A single phenylalanine is the only aromatic residue in a helical site on the target, a nucleoid-associated protein from Actinomycetes. The binder is a nanobody (VHH). Nothing here comes from an assay: a model predicts every structure and every effect on binding.

Target sequence: MTDPYAVPDMDELLAQVRKQTEEVQRIQRTVEAMEIKAHSRQNEVTVTLRGDGRFTSIDIDPRAIREYDARNLSEIVLEAVNAGLQKLAEASSAKFAPVIAAAKDV

Starting nanobody: QLQLVETGGGLVKPGGSLRLSCVVSGFSISGSVMAWVRQAPGKELEWVSSILVIDGAAYYEDSVKGRFTISTDNAKNTLYLQMSSLKPEDTAVYYCARLNVATLKYDYWGQGTQVTVSS

Numbering is sequential along each chain and follows no antibody scheme. All mutations are in the binder, which starts without a reliably modelled position on the target.

## Design 1: positions 100 and 106

Relative to the starting design, asparagine 100 to methionine with tyrosine 106 to isoleucine is predicted to disfavor complex formation. Neither version of the CDR3 loop yields a dependable pose, so contacts cannot explain the difference. The starting design is kept.

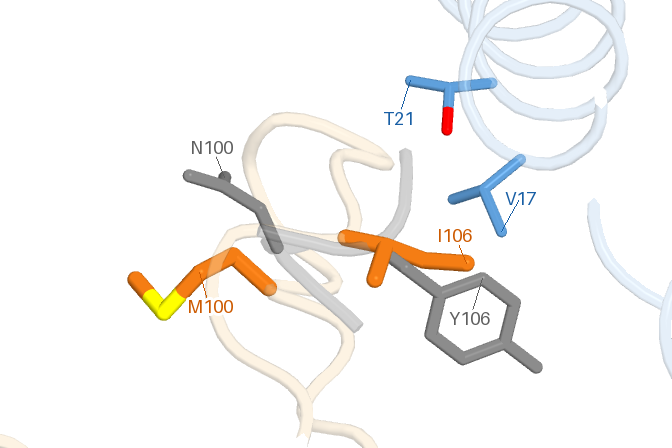
Asparagine 100 to methionine and tyrosine 106 to isoleucine, with the old binder overlaid on the new pose, old side chains gray, new ones orange, and target Val17 and Thr21 blue. Dashes in these pictures mark polar contacts in a single prediction; the text goes by what most predictions agree on, which may be fewer bonds.

## Design 2: positions 52 and 57

Leucine 52 to valine with alanine 57 to asparagine is expected to strengthen the complex. The binder now takes a defined pose, in which CDR2 sets Val52 against target Phe96 while Asn57 grazes target Ser92. The shorter valine may fit better beside the aromatic ring, although neither mutation is tested alone. Both are carried forward.

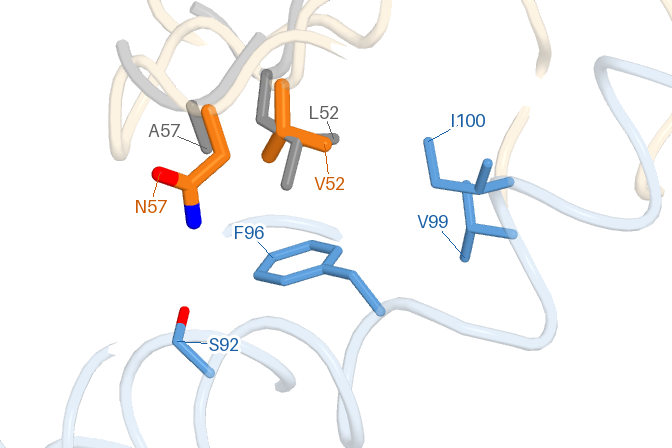
Leucine 52 to valine and alanine 57 to asparagine, with target Ser92 and Phe96.

## Design 3: positions 54 and 101

With isoleucine 54 to methionine and valine 101 to tyrosine, predicted binding is sharply down against the best design so far. Beforehand, Ile54 in CDR2 lies on target Val24, Gln25 and Gln28, and Val101 in CDR3 sits among target Gln20, Glu23, Val24 and Val99. The variant cannot be placed reliably, perhaps because tyrosine is too large for the space between the helices. Both mutations are dropped.

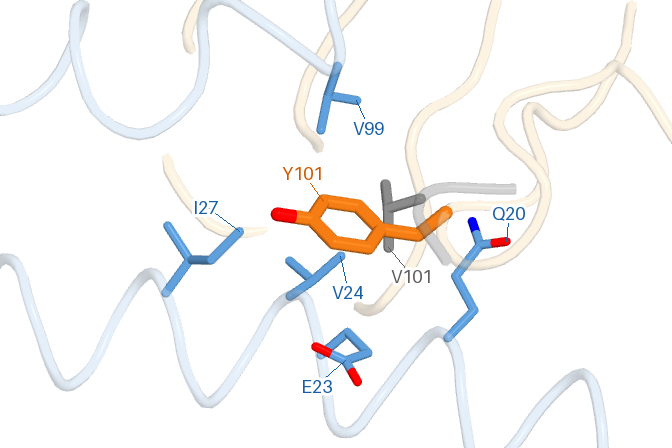
Valine 101 to tyrosine, with target Gln20, Glu23, Val24 and Val99.

## Design 4: positions 27 and 33

For phenylalanine 27 to glutamine with valine 33 to glutamine, the prediction is greatly reduced binding. The original CDR1 residues each meet a target valine, Phe27 at Val17 and Val33 at Val99. Polar amides probably suit these hydrophobic surfaces poorly, and the pose becomes uncertain. Neither mutation is kept.

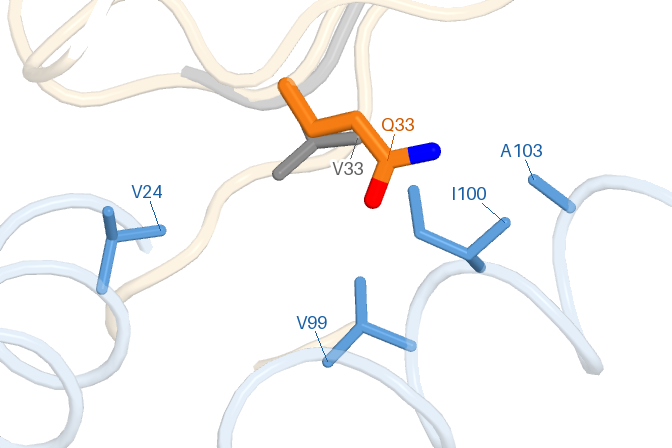
Valine 33 to glutamine, overlaid on the earlier pose, with target Val24, Val99 and Ile100.

## Design 5: positions 55 and 104

The computed verdict on aspartate 55 to isoleucine with leucine 104 to phenylalanine is destabilizing for binding. Binder Asp55 hydrogen-bonds to target Ser92, and binder Leu104 rests on target Val99 and Ala102. Isoleucine cannot make that bond and phenylalanine may crowd the helix, so either could explain why no clear pose remains. The pair is discarded.

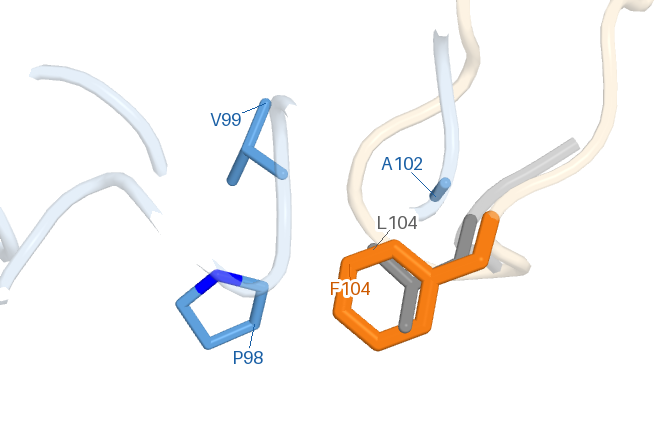
Leucine 104 to phenylalanine, with target Pro98, Val99 and Ala102.

## Design 6: position 102

Relative to the best design so far, alanine 102 to leucine is predicted to favor complex formation strongly. The CDR3 alanine makes no lasting contact, whereas leucine reaches target Lys19, Gln20 and Glu23, plausibly lying along the nonpolar stems of these polar side chains. Binder Arg98 and Asp107 also gain hydrogen bonds to target Gln20, while binder Leu2 loses contact with target Val17. Leu102 is carried forward.

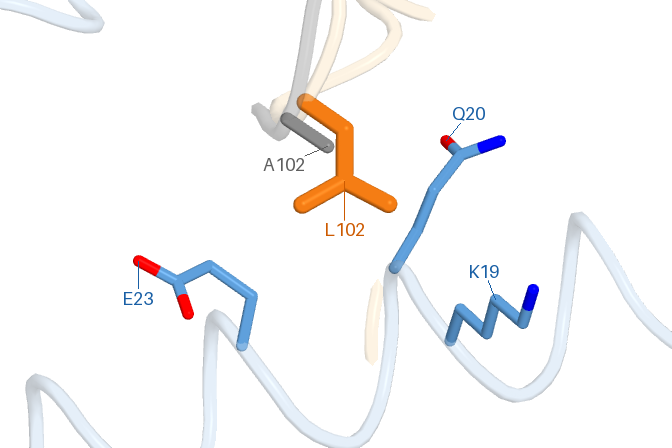
Alanine 102 to leucine, with target Lys19, Gln20 and Glu23.

## Design 7: positions 59 and 106

Tyrosine 59 to leucine with tyrosine 106 to alanine is expected to weaken the complex severely. Tyr59 in CDR2 covers target Ile100, while Tyr106 in CDR3 lies against target Ala103 and Val106 and hydrogen-bonds to the Ala103 backbone. Losing both rings presumably removes too much contact surface, and the variant has no settled pose. Both tyrosines stay.

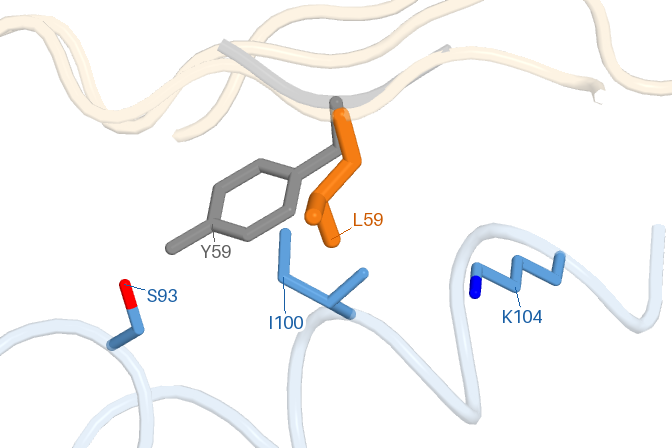
Tyrosine 59 to leucine, overlaid on the earlier pose, with target Ser93, Ile100 and Lys104.

## Design 8: positions 55 and 57

With aspartate 55 to asparagine and asparagine 57 to phenylalanine, predicted binding is up. In the best design so far, both CDR2 residues only skim the target. Asn55 now leans on target Gln28 and hydrogen-bonds to it and to target Ser92, Phe57 covers target Ala89 and Ser92, and binder Tyr59 gains a hydrogen bond to target Ser93. An amide both donates and accepts hydrogen bonds, and small helix residues leave room for a ring, so either mutation may contribute. Both are carried forward.

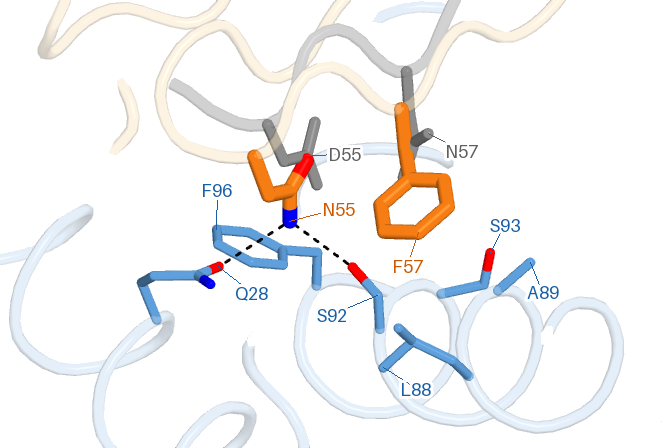
Aspartate 55 to asparagine and asparagine 57 to phenylalanine, with target Gln28, Ala89, Ser92 and Ser93.

## Design 9: position 108

For tyrosine 108 to methionine, the prediction is essentially unchanged binding. The tyrosine only brushes target Leu13 and methionine finds no regular partner, suggesting that this CDR3 position is peripheral. The mutation is not adopted.

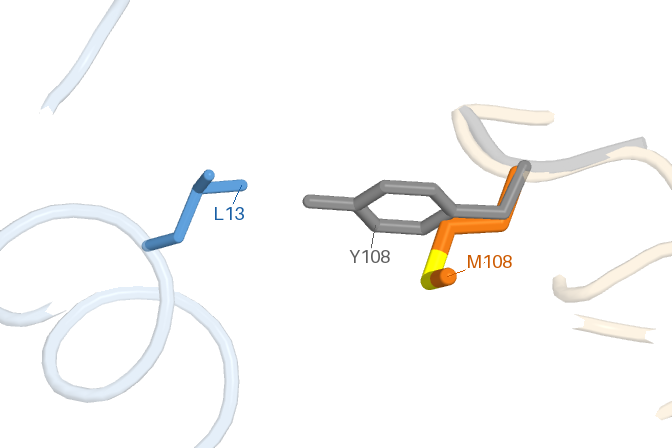
Tyrosine 108 to methionine, with target Leu13.

## Design 10: positions 31 and 106

The computed verdict on glycine 31 to histidine with tyrosine 106 to tryptophan is strongly destabilizing. Where glycine makes only slight contact, His31 meets target Thr21 and hydrogen-bonds to target Gln25, and Trp106 retains the tyrosine's contacts. However, binder Asn55, Leu99 and Val101 lose their packing against target Gln28, Ala102 and Val99, respectively. The added bulk may displace the surrounding interface, and the pair is dropped.

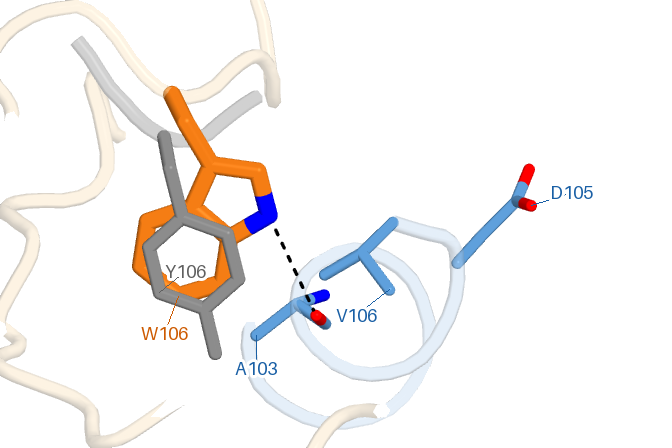
Tyrosine 106 to tryptophan, with target Ala103, Asp105 and Val106.

## Design 11: position 101

Relative to the best design so far, valine 101 to histidine is predicted to disfavor complex formation strongly. Histidine still touches target Val24 and Val99 but gives up Gln20 and Glu23, and a new contact between binder Arg98 and target Val17 does not compensate. As with tyrosine earlier, a ring appears to fit this space less well than compact valine, which stays.

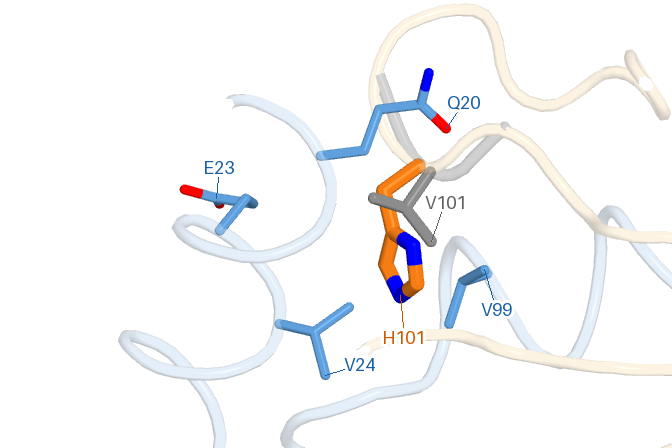
Valine 101 to histidine, with target Gln20, Glu23, Val24 and Val99.

## Design 12: position 99

Leucine 99 to glutamate is expected to weaken the complex greatly. This CDR3 leucine sits on target Val99, Ala102 and Ala103, whose side chains offer a carboxylate no partner. The cost of burying that charge probably explains the loss of a reliable pose. Leucine is retained.

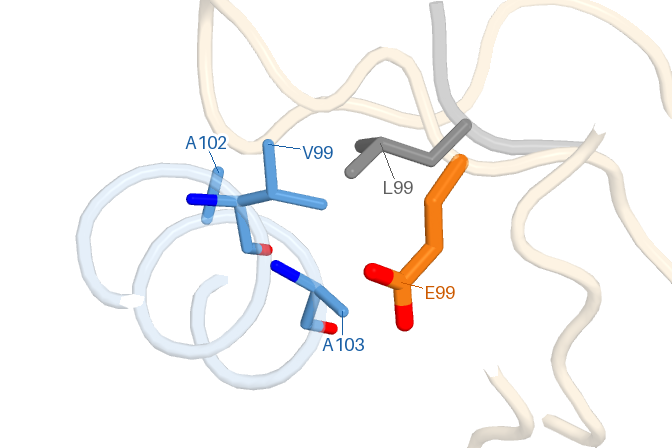
Leucine 99 to glutamate, overlaid on the earlier pose, with target Val99, Ala102 and Ala103.

## Design 13: position 57

With phenylalanine 57 to proline, predicted binding is far below that of the best design so far. The ring's contacts with target Ala89 and Ser92 disappear, and proline forms no stable replacement. Proline also restricts the backbone, so distortion of CDR2 may add to the loss. Phenylalanine stays.

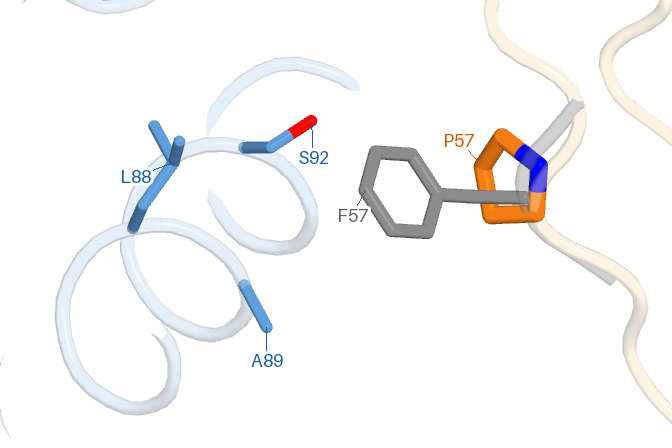
Phenylalanine 57 to proline, with target Leu88, Ala89 and Ser92.

## Design 14: positions 99 and 106

For leucine 99 to arginine with tyrosine 106 to phenylalanine, the prediction is reduced binding. Arg99 trades leucine's hydrophobic patch for contact with target Ala101, a hydrogen bond to the target Val99 backbone and a salt bridge with target Asp105. Phe106 also moves to Ala101, losing the backbone bond to target Ala103. Elsewhere, binder Trp47 changes partners, Ser50 gains a contact, and Val33 and Ile54 part from target Val99 and Val24, respectively. The interface seems to shift at a cost the new bonds do not repay, and neither mutation is kept.

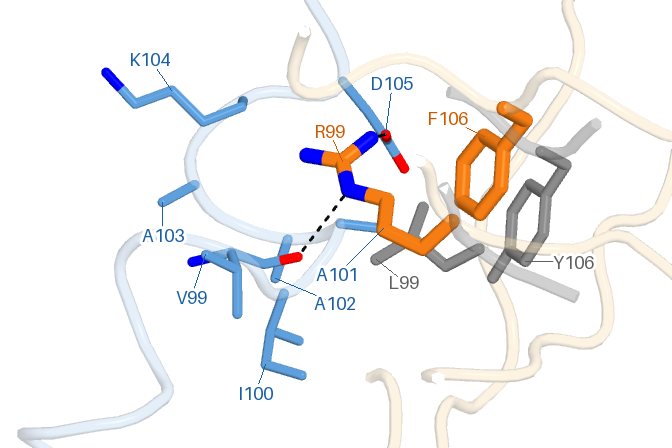
Leucine 99 to arginine and tyrosine 106 to phenylalanine, with target Val99 through Asp105.

## Design 15: positions 54 and 102

The computed verdict on isoleucine 54 to threonine with leucine 102 to isoleucine is strongly destabilizing. Thr54 keeps only target Val24, and Ile102 only target Lys19. Target Gln20 gains hydrogen bonds with binder Asn100 and the Val101 backbone but loses its bond with Asp107. The smaller threonine and the earlier-branching isoleucine probably cover less of the helix, and both are discarded.

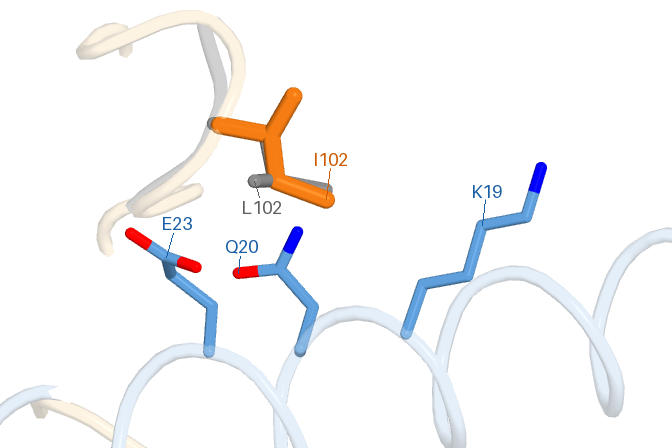
Leucine 102 to isoleucine, with target Lys19, Gln20 and Glu23.

## Design 16: position 55

Relative to the best design so far, asparagine 55 to histidine is predicted to disfavor complex formation. Histidine rests against target Gln28 and Phe96 but lacks asparagine's hydrogen bonds to target Gln28 and Ser92. That polar link between helices appears to be worth more than the ring's contact, and asparagine stays.

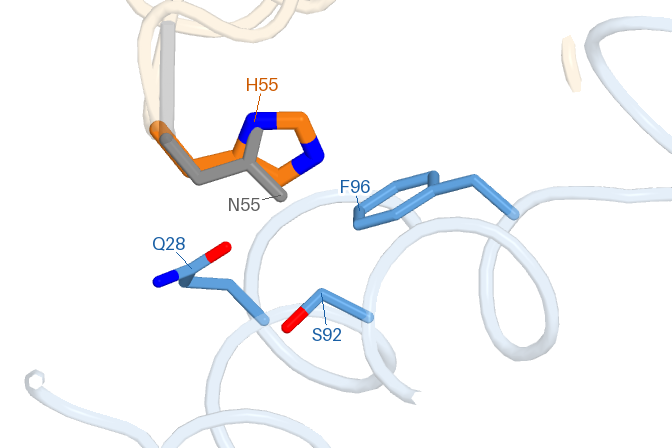
Asparagine 55 to histidine, with target Gln28, Ser92 and Phe96.

## Design 17: position 59

Tyrosine 59 to arginine is expected to weaken the complex severely. Tyrosine both covers target Ile100 and hydrogen-bonds to target Ser93. Flexible, charged arginine probably cannot fill both roles, particularly near target Lys104, and the binder's placement becomes uncertain. The mutation is dropped.

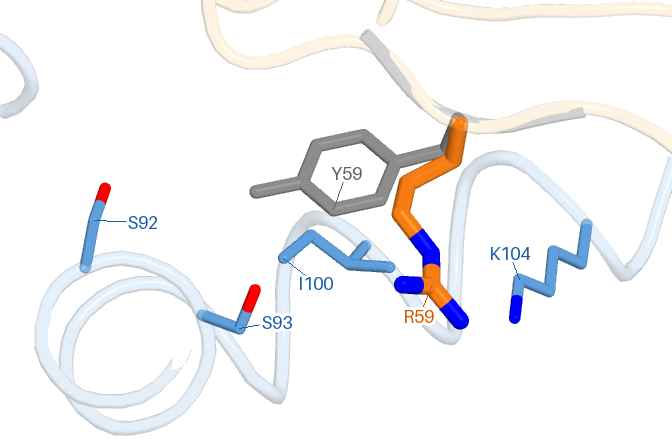
Tyrosine 59 to arginine, overlaid on the earlier pose, with target Ser93, Ile100 and Lys104.

## Design 18: positions 27 and 108

With phenylalanine 27 to tyrosine and tyrosine 108 to threonine, predicted binding is about level with the best design so far. Tyr27 preserves the aromatic contact with target Val17, and Thr108 gives up only a marginal contact with target Leu13. Neither mutation is adopted.

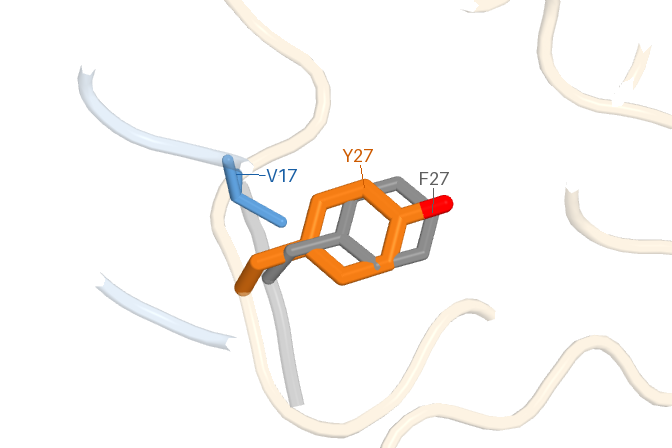
Phenylalanine 27 to tyrosine, with target Val17.

## Overall ranking and target preferences

Design 8 ranks highest, with a confidently modelled interface and far better predicted binding than the start. It differs from the start at Val52, Asn55, Phe57 and Leu102.

Its sequence: QLQLVETGGGLVKPGGSLRLSCVVSGFSISGSVMAWVRQAPGKELEWVSSIVVINGFAYYEDSVKGRFTISTDNAKNTLYLQMSSLKPEDTAVYYCARLNVLTLKYDYWGQGTQVTVSS

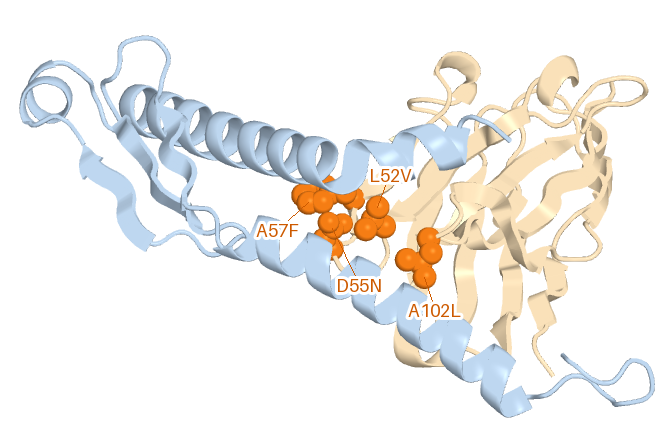
The whole complex, with the target pale blue, the binder pale orange and side chains that differ from the start as orange spheres.

The predictions favor closely fitted hydrophobic side chains supported by hydrogen bonds. In CDR3, they favor leucine at 99 on the patch around target Val99, compact valine at 101 between the helices, and leucine at 102 across target Lys19, Gln20 and Glu23. Binder Arg98 and Asp107 also hydrogen-bond to that glutamine. In CDR2, they favor an amide at 55 linking target Gln28 and Ser92, an aromatic ring at 57 over target Ala89, and tyrosine at 59 against target Ser93 and Ile100.

Binder Val33, Val52, Ile54, Leu104 and Tyr106 also appear preferred, although that evidence comes only from paired mutations. Framework residues Val37, Leu45 and Trp109 surround target Val106 and remain untested. Binder position 108 seems tolerant, and position 27 accepts either phenylalanine or tyrosine.

The predictions disfavor charge at binder positions 59 and 99, rings at 101, proline at 57, and added bulk at 31 and 106 together. They also disfavor new polar contacts that come at the expense of existing packing.